The target is large ribosomal subunit protein uL14.

Target sequence: MIQKNAILDVADNSGARKVLCIGFLGGKKSATVGDVIVVSAKVAAPKGRVTKGKVYKAVIVRVKGPIRRLDGSIIRFSSNAVVLVNDQGDPLGTRVFGPVRKFPVGEFTKVMSLAVEVL

Starting minibinder sequence: SDEFDLSQFKSEEEFARAVAARALEEGADSKKGALRFLLRAAPNLSDEEAVRLGAKVINAVGSFPEVDEEEARRLLREVRAQ

Computed backbone of the complex, before any changes:
Amino acid sequence: MIQKNAILDVADNSGARKVLCIGFLGGKKSATVGDVIVVSAKVAAPKGRVTKGKVYKAVIVRVKGPIRRLDGSIIRFSSNAVVLVNDQGDPLGTRVFGPVRKFPVGEFTKVMSLAVEVL
Amino acid sequence: SDEFDLSQFKSEEEFARAVAARALEEGADSKKGALRFLLRAAPNLSDEEAVRLGAKVINAVGSFPEVDEEEARRLLREVRAQ
Repeated sequence: MIQKNAILDVADNSGARKVLCIGFLGGKKSATVGDVIVVSAKVAAPKGRVTKGKVYKAVIVRVKGPIRRLDGSIIRFSSNAVVLVNDQGDPLGTRVFGPVRKFPVGEFTKVMSLAVEVL
Repeated sequence: SDEFDLSQFKSEEEFARAVAARALEEGADSKKGALRFLLRAAPNLSDEEAVRLGAKVINAVGSFPEVDEEEARRLLREVRAQ
């Protein structure tokens, strides 16, 4: 699970490259794929729409830890990654890089639509 | 419940980031929402402190358009009128 102070990769083209987990929505103490977290931007491109040090909402799209699917299989991603989102749950960027975990129907539909592979 | 106390932070910037992060955790989705949270979380701020720190709180949230202190003052006036 993702804990406070974890560093995550950014799987979009928002301009952020690394983020720090500084909080969780809904009073949670840890998070996994599909959860929205509060992050600060740690590494960002100079020309992107993300400013280093500012806080954002992000949805977790990949985790290194085991994920059990409904068919009983277990998958793991090679990295912990997020996509930055606005208050509507829409991505700040226009592209999502790499595979993302499949979300429940009706959740983060636009994020999944931008991904080339949904697991 | 614990309130945000400016004296417990190394700088106004660190205070503003912490308040902004907590406001987002609590569901704030607008500049006024973040200001309502600030006034609730730090009720002893002077009017001028609230304007200065309110602008910093808004500007710590990367998804919000930046504001100056004149705009923060106007927004705070609107929040307090509610």

Every structure and binding outcome described here comes from computation rather than from experiment.

Problem: What is the predicted consequence of the binder replacements A20T/L24I for binding to the target?

Solution: Essentially unaltered binding is predicted, so the starting design remains the current lead. Both positions lie in the binder's first helix. T20 rests against target V55, which alanine only grazed, and I24 keeps leucine's contacts with target V38 and K57. Elsewhere, binder E25 gains a hydrogen bond to the backbone of target F24, while binder D29 loses contact with target D87. These modest changes in shape appear to be tolerated.

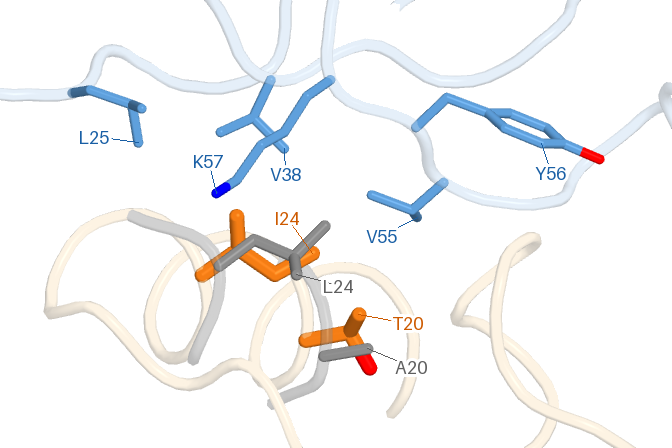
A20T and L24I near target V38, V55 and K57, with old side chains in gray, new ones in orange and target residues in blue. Here and below, any dashes link polar atoms that lie close in one sampled model; some don't hold up in repeat predictions, and the text doesn't count them.

Problem: Is R17E/A21L good or bad for binding?

Solution: Bad, by a large predicted margin, and the current lead stays. In the first helix, E17 reverses the charge but, like arginine, only brushes the target. L21 extends alanine's contact with target I22 to V38 as well, and binder E25 gains a hydrogen bond to the backbone of target F24. These contacts do not explain the loss.

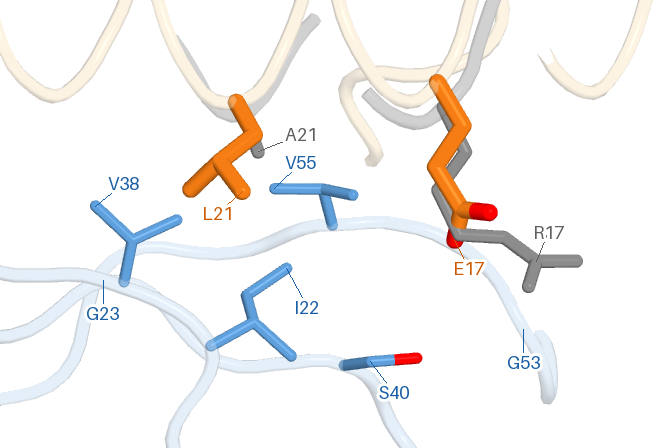
R17E and A21L with target I22, V38, S40, G53 and V55.

Problem: How would R17Y/A28Y change the interaction with the target?

Solution: It would greatly weaken it, according to the prediction, and neither replacement is kept. Binder R17 lies at the fringe of target G53 and V55, and binder A28, in the loop after the first helix, at the fringe of target K57 and D87. With two tyrosines, the binder cannot be placed reliably. One or both rings may be too bulky for these margins.

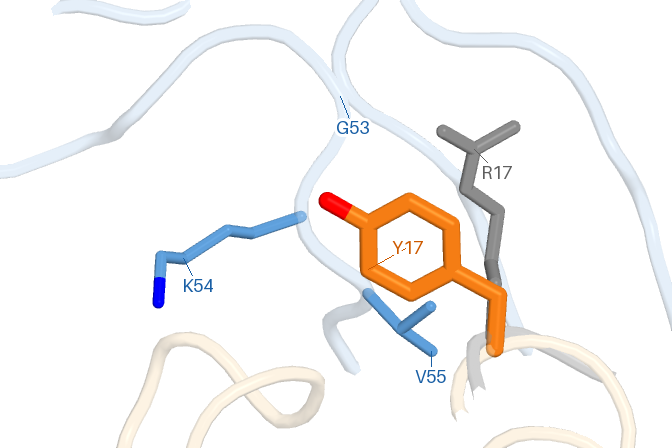
R17Y beside target G53, K54 and V55.

Problem: Does N59W/A60M raise, lower or preserve binding to the target?

Solution: It lowers predicted binding sharply, leaving the current lead in place. In the binder's third helix, N59 hydrogen-bonds through its backbone to target K54, and A60 pairs backbone to backbone with target V55. The variant has no dependable bound arrangement. Backbone bonds need the chains to come close, which the larger side chains may hinder.

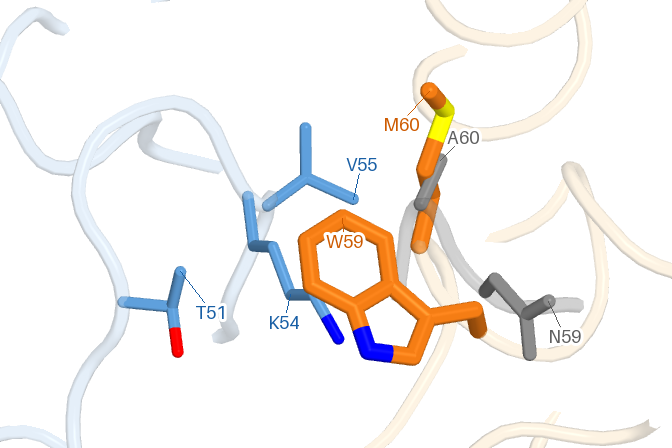
N59W/A60M laid onto the earlier design's pose, with target T51, K54 and V55.

Problem: What does G62P/E66K mean for binding to the target?

Solution: Greatly reduced binding is predicted, and the pair is dropped. In the loop after the binder's third helix, G62 shares a backbone hydrogen bond with target V55, and E66 forms a salt bridge with target K54. The variant's position on the target is uncertain. Either replacement could be responsible, since proline restricts the backbone and lacks an amide hydrogen, while lysine puts a positive charge near another.

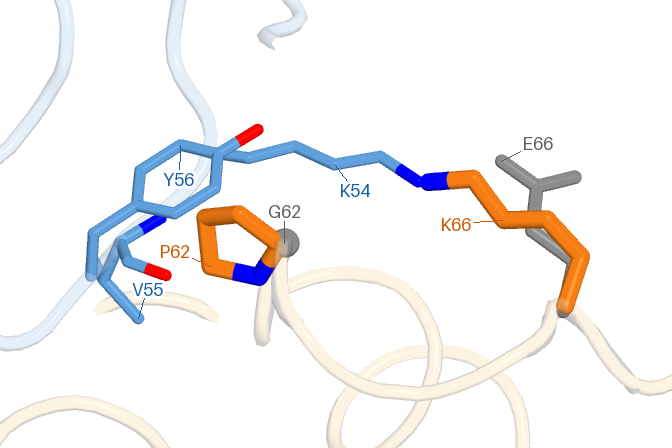
G62P/E66K superimposed on the earlier design's pose, with target K54, V55 and Y56.

Problem: Good or bad for binding: V61M/E66Q?

Solution: Bad, with a steep fall in predicted binding, so this step is not carried forward. In the binder loop, V61 sits against target V55, whereas methionine only skims K54 and V55. Q66 trades the salt bridge with target K54 for a hydrogen bond, and binder L24 loses contact with target K57. Both looser packing and the missing negative charge may contribute.

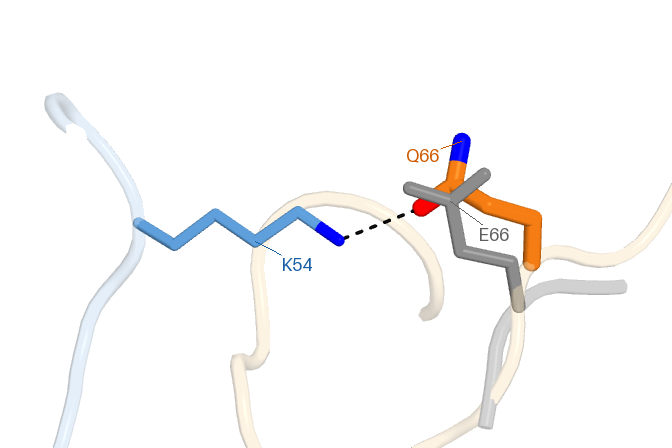
E66Q beside target K54.

Problem: How would the interaction respond to E25M/D29S?

Solution: It is predicted to strengthen, and this variant becomes the current lead. In the first helix, M25 keeps glutamate's contacts with target G23 and V38 and adds target F24. In the following loop, S29 lies against target D87, as aspartate did. Methionine plausibly suits the largely nonpolar patch better than a charged group, and serine may relieve repulsion between two acids, but this step cannot separate their effects.

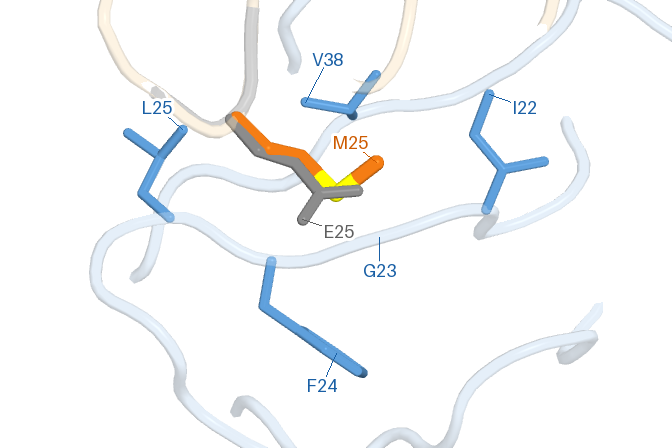
E25M with target I22, G23, F24, L25 and V38.

Problem: Would M25T/A28F raise, lower or preserve binding?

Solution: It lowers predicted binding, so the current lead keeps M25 and A28. The shorter T25 still meets target G23 and V38 but no longer reaches F24. In the loop, where alanine lightly touched target K57 and D87, F28 finds no consistent partner. Binder S29 gains a hydrogen bond to target K57, while binder A21 loses its packing against target I22. Thinner coverage of the nonpolar patch is a possible cause.

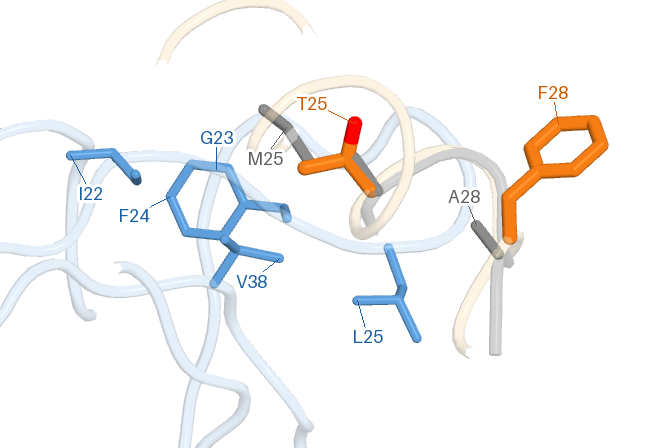
M25T and A28F with target I22, G23, F24 and V38.

Problem: What is the binding consequence of A21S/E66D?

Solution: Predicted binding is about the same, and the current lead is unchanged. In the first helix, S21 only grazes target I22, V38 and V55, whereas alanine nestled against I22. In the loop, D66 preserves the salt bridge with target K54. This suggests that a shorter side chain can serve at binder position 66 when the negative charge remains.

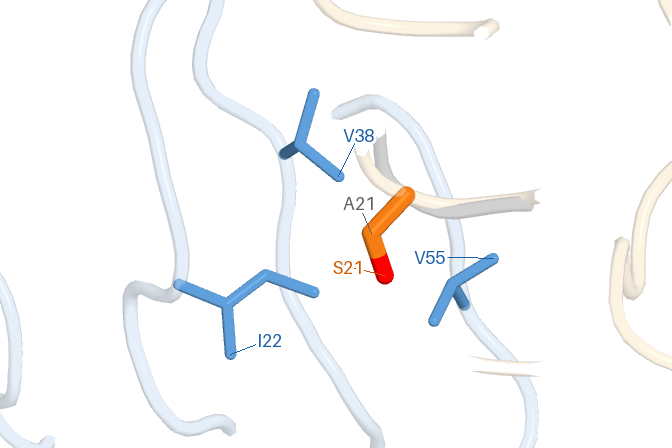
A21S near target I22, V38 and V55.

Problem: Would A20K/E66I be good or bad for binding?

Solution: Bad, with far weaker binding expected, and the pair is set aside. In the current lead, helix residue A20 just reaches target V55 and loop residue E66 pairs with target K54. No trustworthy placement emerges for the variant. Isoleucine cannot form the salt bridge, and a long, charged lysine may fit poorly beside the valine, so either could matter.

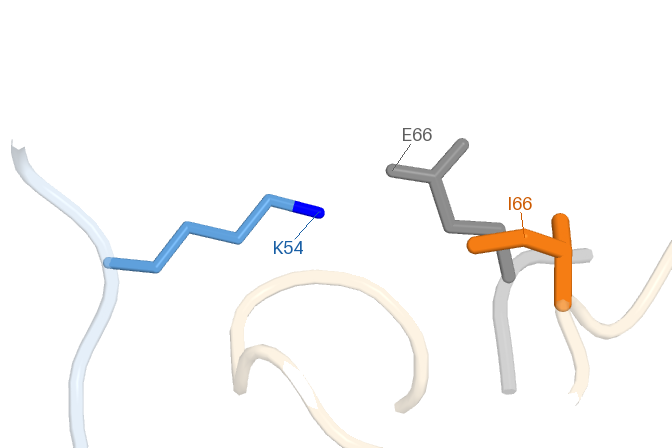
E66I beside target K54.

Problem: How would R17K/A20L affect the interaction with the target?

Solution: It would weaken it greatly in the prediction, so the current lead stands. Both first-helix positions previously made only glancing contact. K17 now hydrogen-bonds to target S40 and the backbone of target G53, and both new side chains press against target V55. Farther along the helix, however, binder L24 loses target K57 and binder M25 loses target V38. The local gains may come at the cost of how the rest of the helix sits.

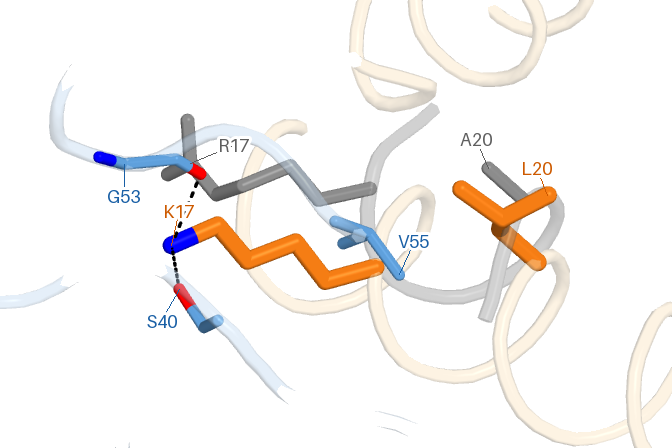
R17K and A20L with target S40, G53 and V55.

Problem: Is binding raised, lowered or preserved by A60I/G62Y?

Solution: Predicted binding is lowered by a wide margin, and neither replacement is adopted. I60 in the third helix and Y62 in the next loop both retain their backbone bonds with target V55. I60 also leans on that valine, while Y62 meets target Y56 and L92 and hydrogen-bonds to the backbone of target V85. Meanwhile, binder L24 loses target K57 and binder S29 loses target D87, so the added bulk may displace another part of the interface.

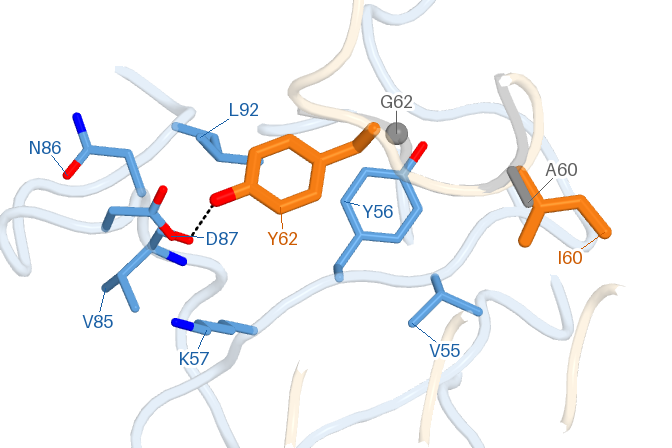
A60I and G62Y with target V55, Y56, K57, V85, D87 and L92.

Problem: What effect does A60I/G62D have on binding?

Solution: Much reduced binding is predicted, and the current lead keeps A60 and G62. Both of these small residues make backbone hydrogen bonds with target V55, whereas the variant settles into no reliable position. Crowding or lost glycine flexibility could be the cause. Because A60I also appears in the previous step, the loss cannot be pinned on position 62 alone.

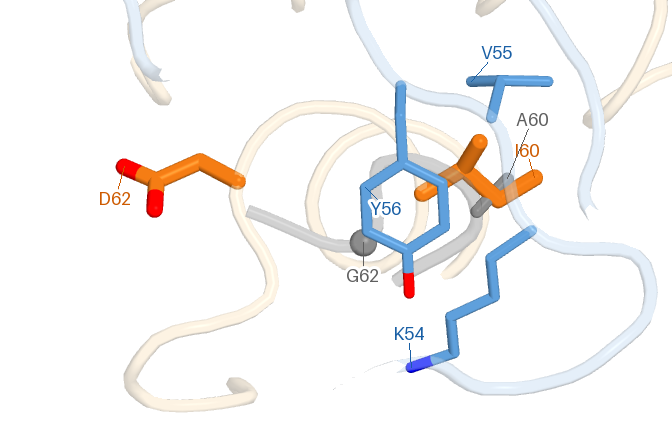
A60I/G62D laid onto the earlier design's pose, with target K54, V55 and Y56.

Problem: Is L24H/V61L good or bad for binding?

Solution: Bad, with a large predicted loss, so the pair is not retained. In the first helix, L24 contacts target V38, V55 and K57, and histidine keeps only V38 and K57. In the loop, L61 sits more fully against target V55 than valine does in the current lead. A polar ring may suit the target's valines less well than leucine, though these small contact changes hardly explain the size of the drop.

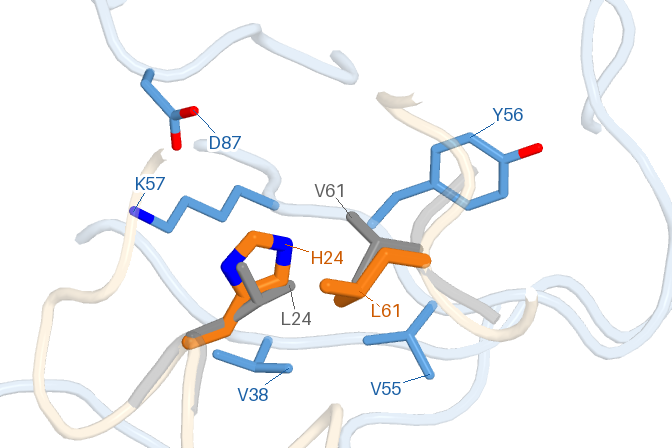
L24H and V61L with target V38, V55, Y56 and K57.

Problem: How would V61N/G62Q alter the interaction?

Solution: It is expected to weaken it severely, and the current lead carries on. In the binder loop, N61 touches target V55 as lightly as valine did. Q62 keeps the backbone bond with that residue and adds contact with target K54 and Y56. The contacts leave the result unexplained, although the loop's own shape may depend on a nonpolar valine or a flexible glycine.

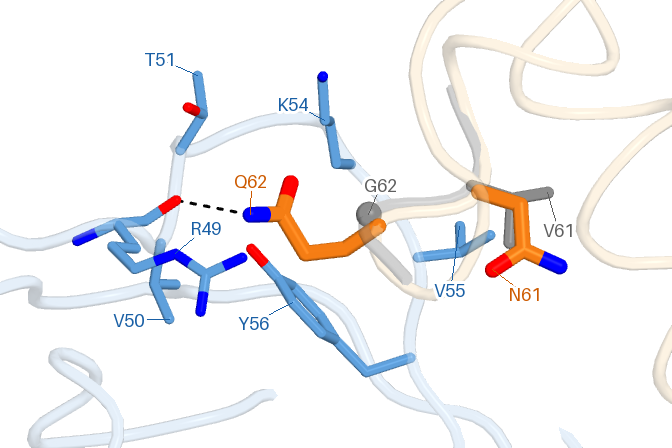
V61N and G62Q with target T51, K54, V55 and Y56.

Problem: Does R17H/F64Y raise, lower or preserve binding to the target?

Solution: It raises predicted binding, and both replacements enter the current lead. Where arginine made only faint contact, H17 in the first helix hydrogen-bonds to the backbone of target G53 and rests on target V55. In the loop, phenylalanine merely skirted target D87, whereas Y64 lies against it and forms a hydrogen bond, presumably through its added hydroxyl. The backbone of binder S30 also gains a hydrogen bond to target D87. The pair may work by adding bonds without sacrificing others, but neither replacement can be credited alone.

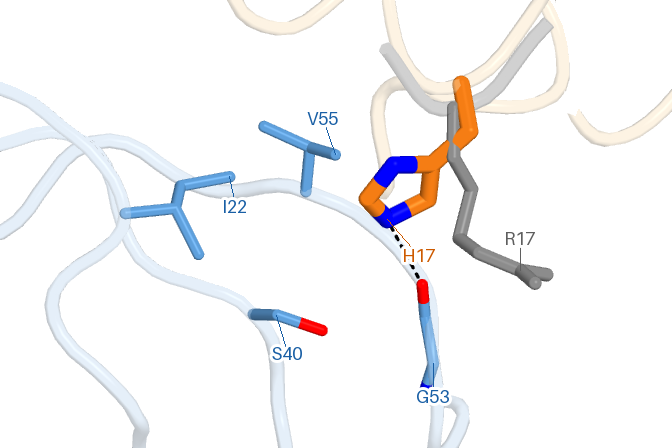
R17H with target I22, S40, G53 and V55.

The best design overall carries R17H/E25M/D29S/F64Y. It is predicted to bind far better than the starting design, and its interface is modelled with confidence.

Final sequence: SDEFDLSQFKSEEEFAHAVAARALMEGASSKKGALRFLLRAAPNLSDEEAVRLGAKVINAVGSYPEVDEEEARRLLREVRAQ

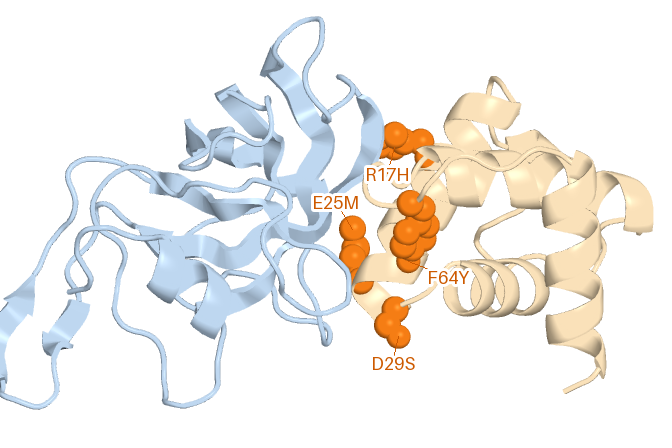
The whole final complex, with the target in pale blue, the binder in pale orange and side chains that differ from the start as orange spheres.

The predictions favor a binder that combines nonpolar packing with close backbone pairing, although each preference is inferred from paired replacements. On the first helix, they favor leucine or isoleucine at position 24, against target V38 and K57, and a long nonpolar side chain such as methionine at 25, across target I22, G23, F24 and V38. Binder N59, A60 and G62 supply backbone bonds to target K54 and V55 and are best left as they are, along with V61 between them.

Around this core, the predictions favor an acid at binder position 66 for target K54, histidine at 17 for target G53 and V55, and neutral, hydroxyl-bearing residues near target D87, namely serine at 29 and tyrosine at 64. They argue against bulky side chains at binder positions 20, 21 and 28, enlarging residues 59 to 62, and removing the negative charge at 66. Extra contacts at one site are no guarantee of better predicted binding, especially when binder L24 or M25 loses contacts in exchange.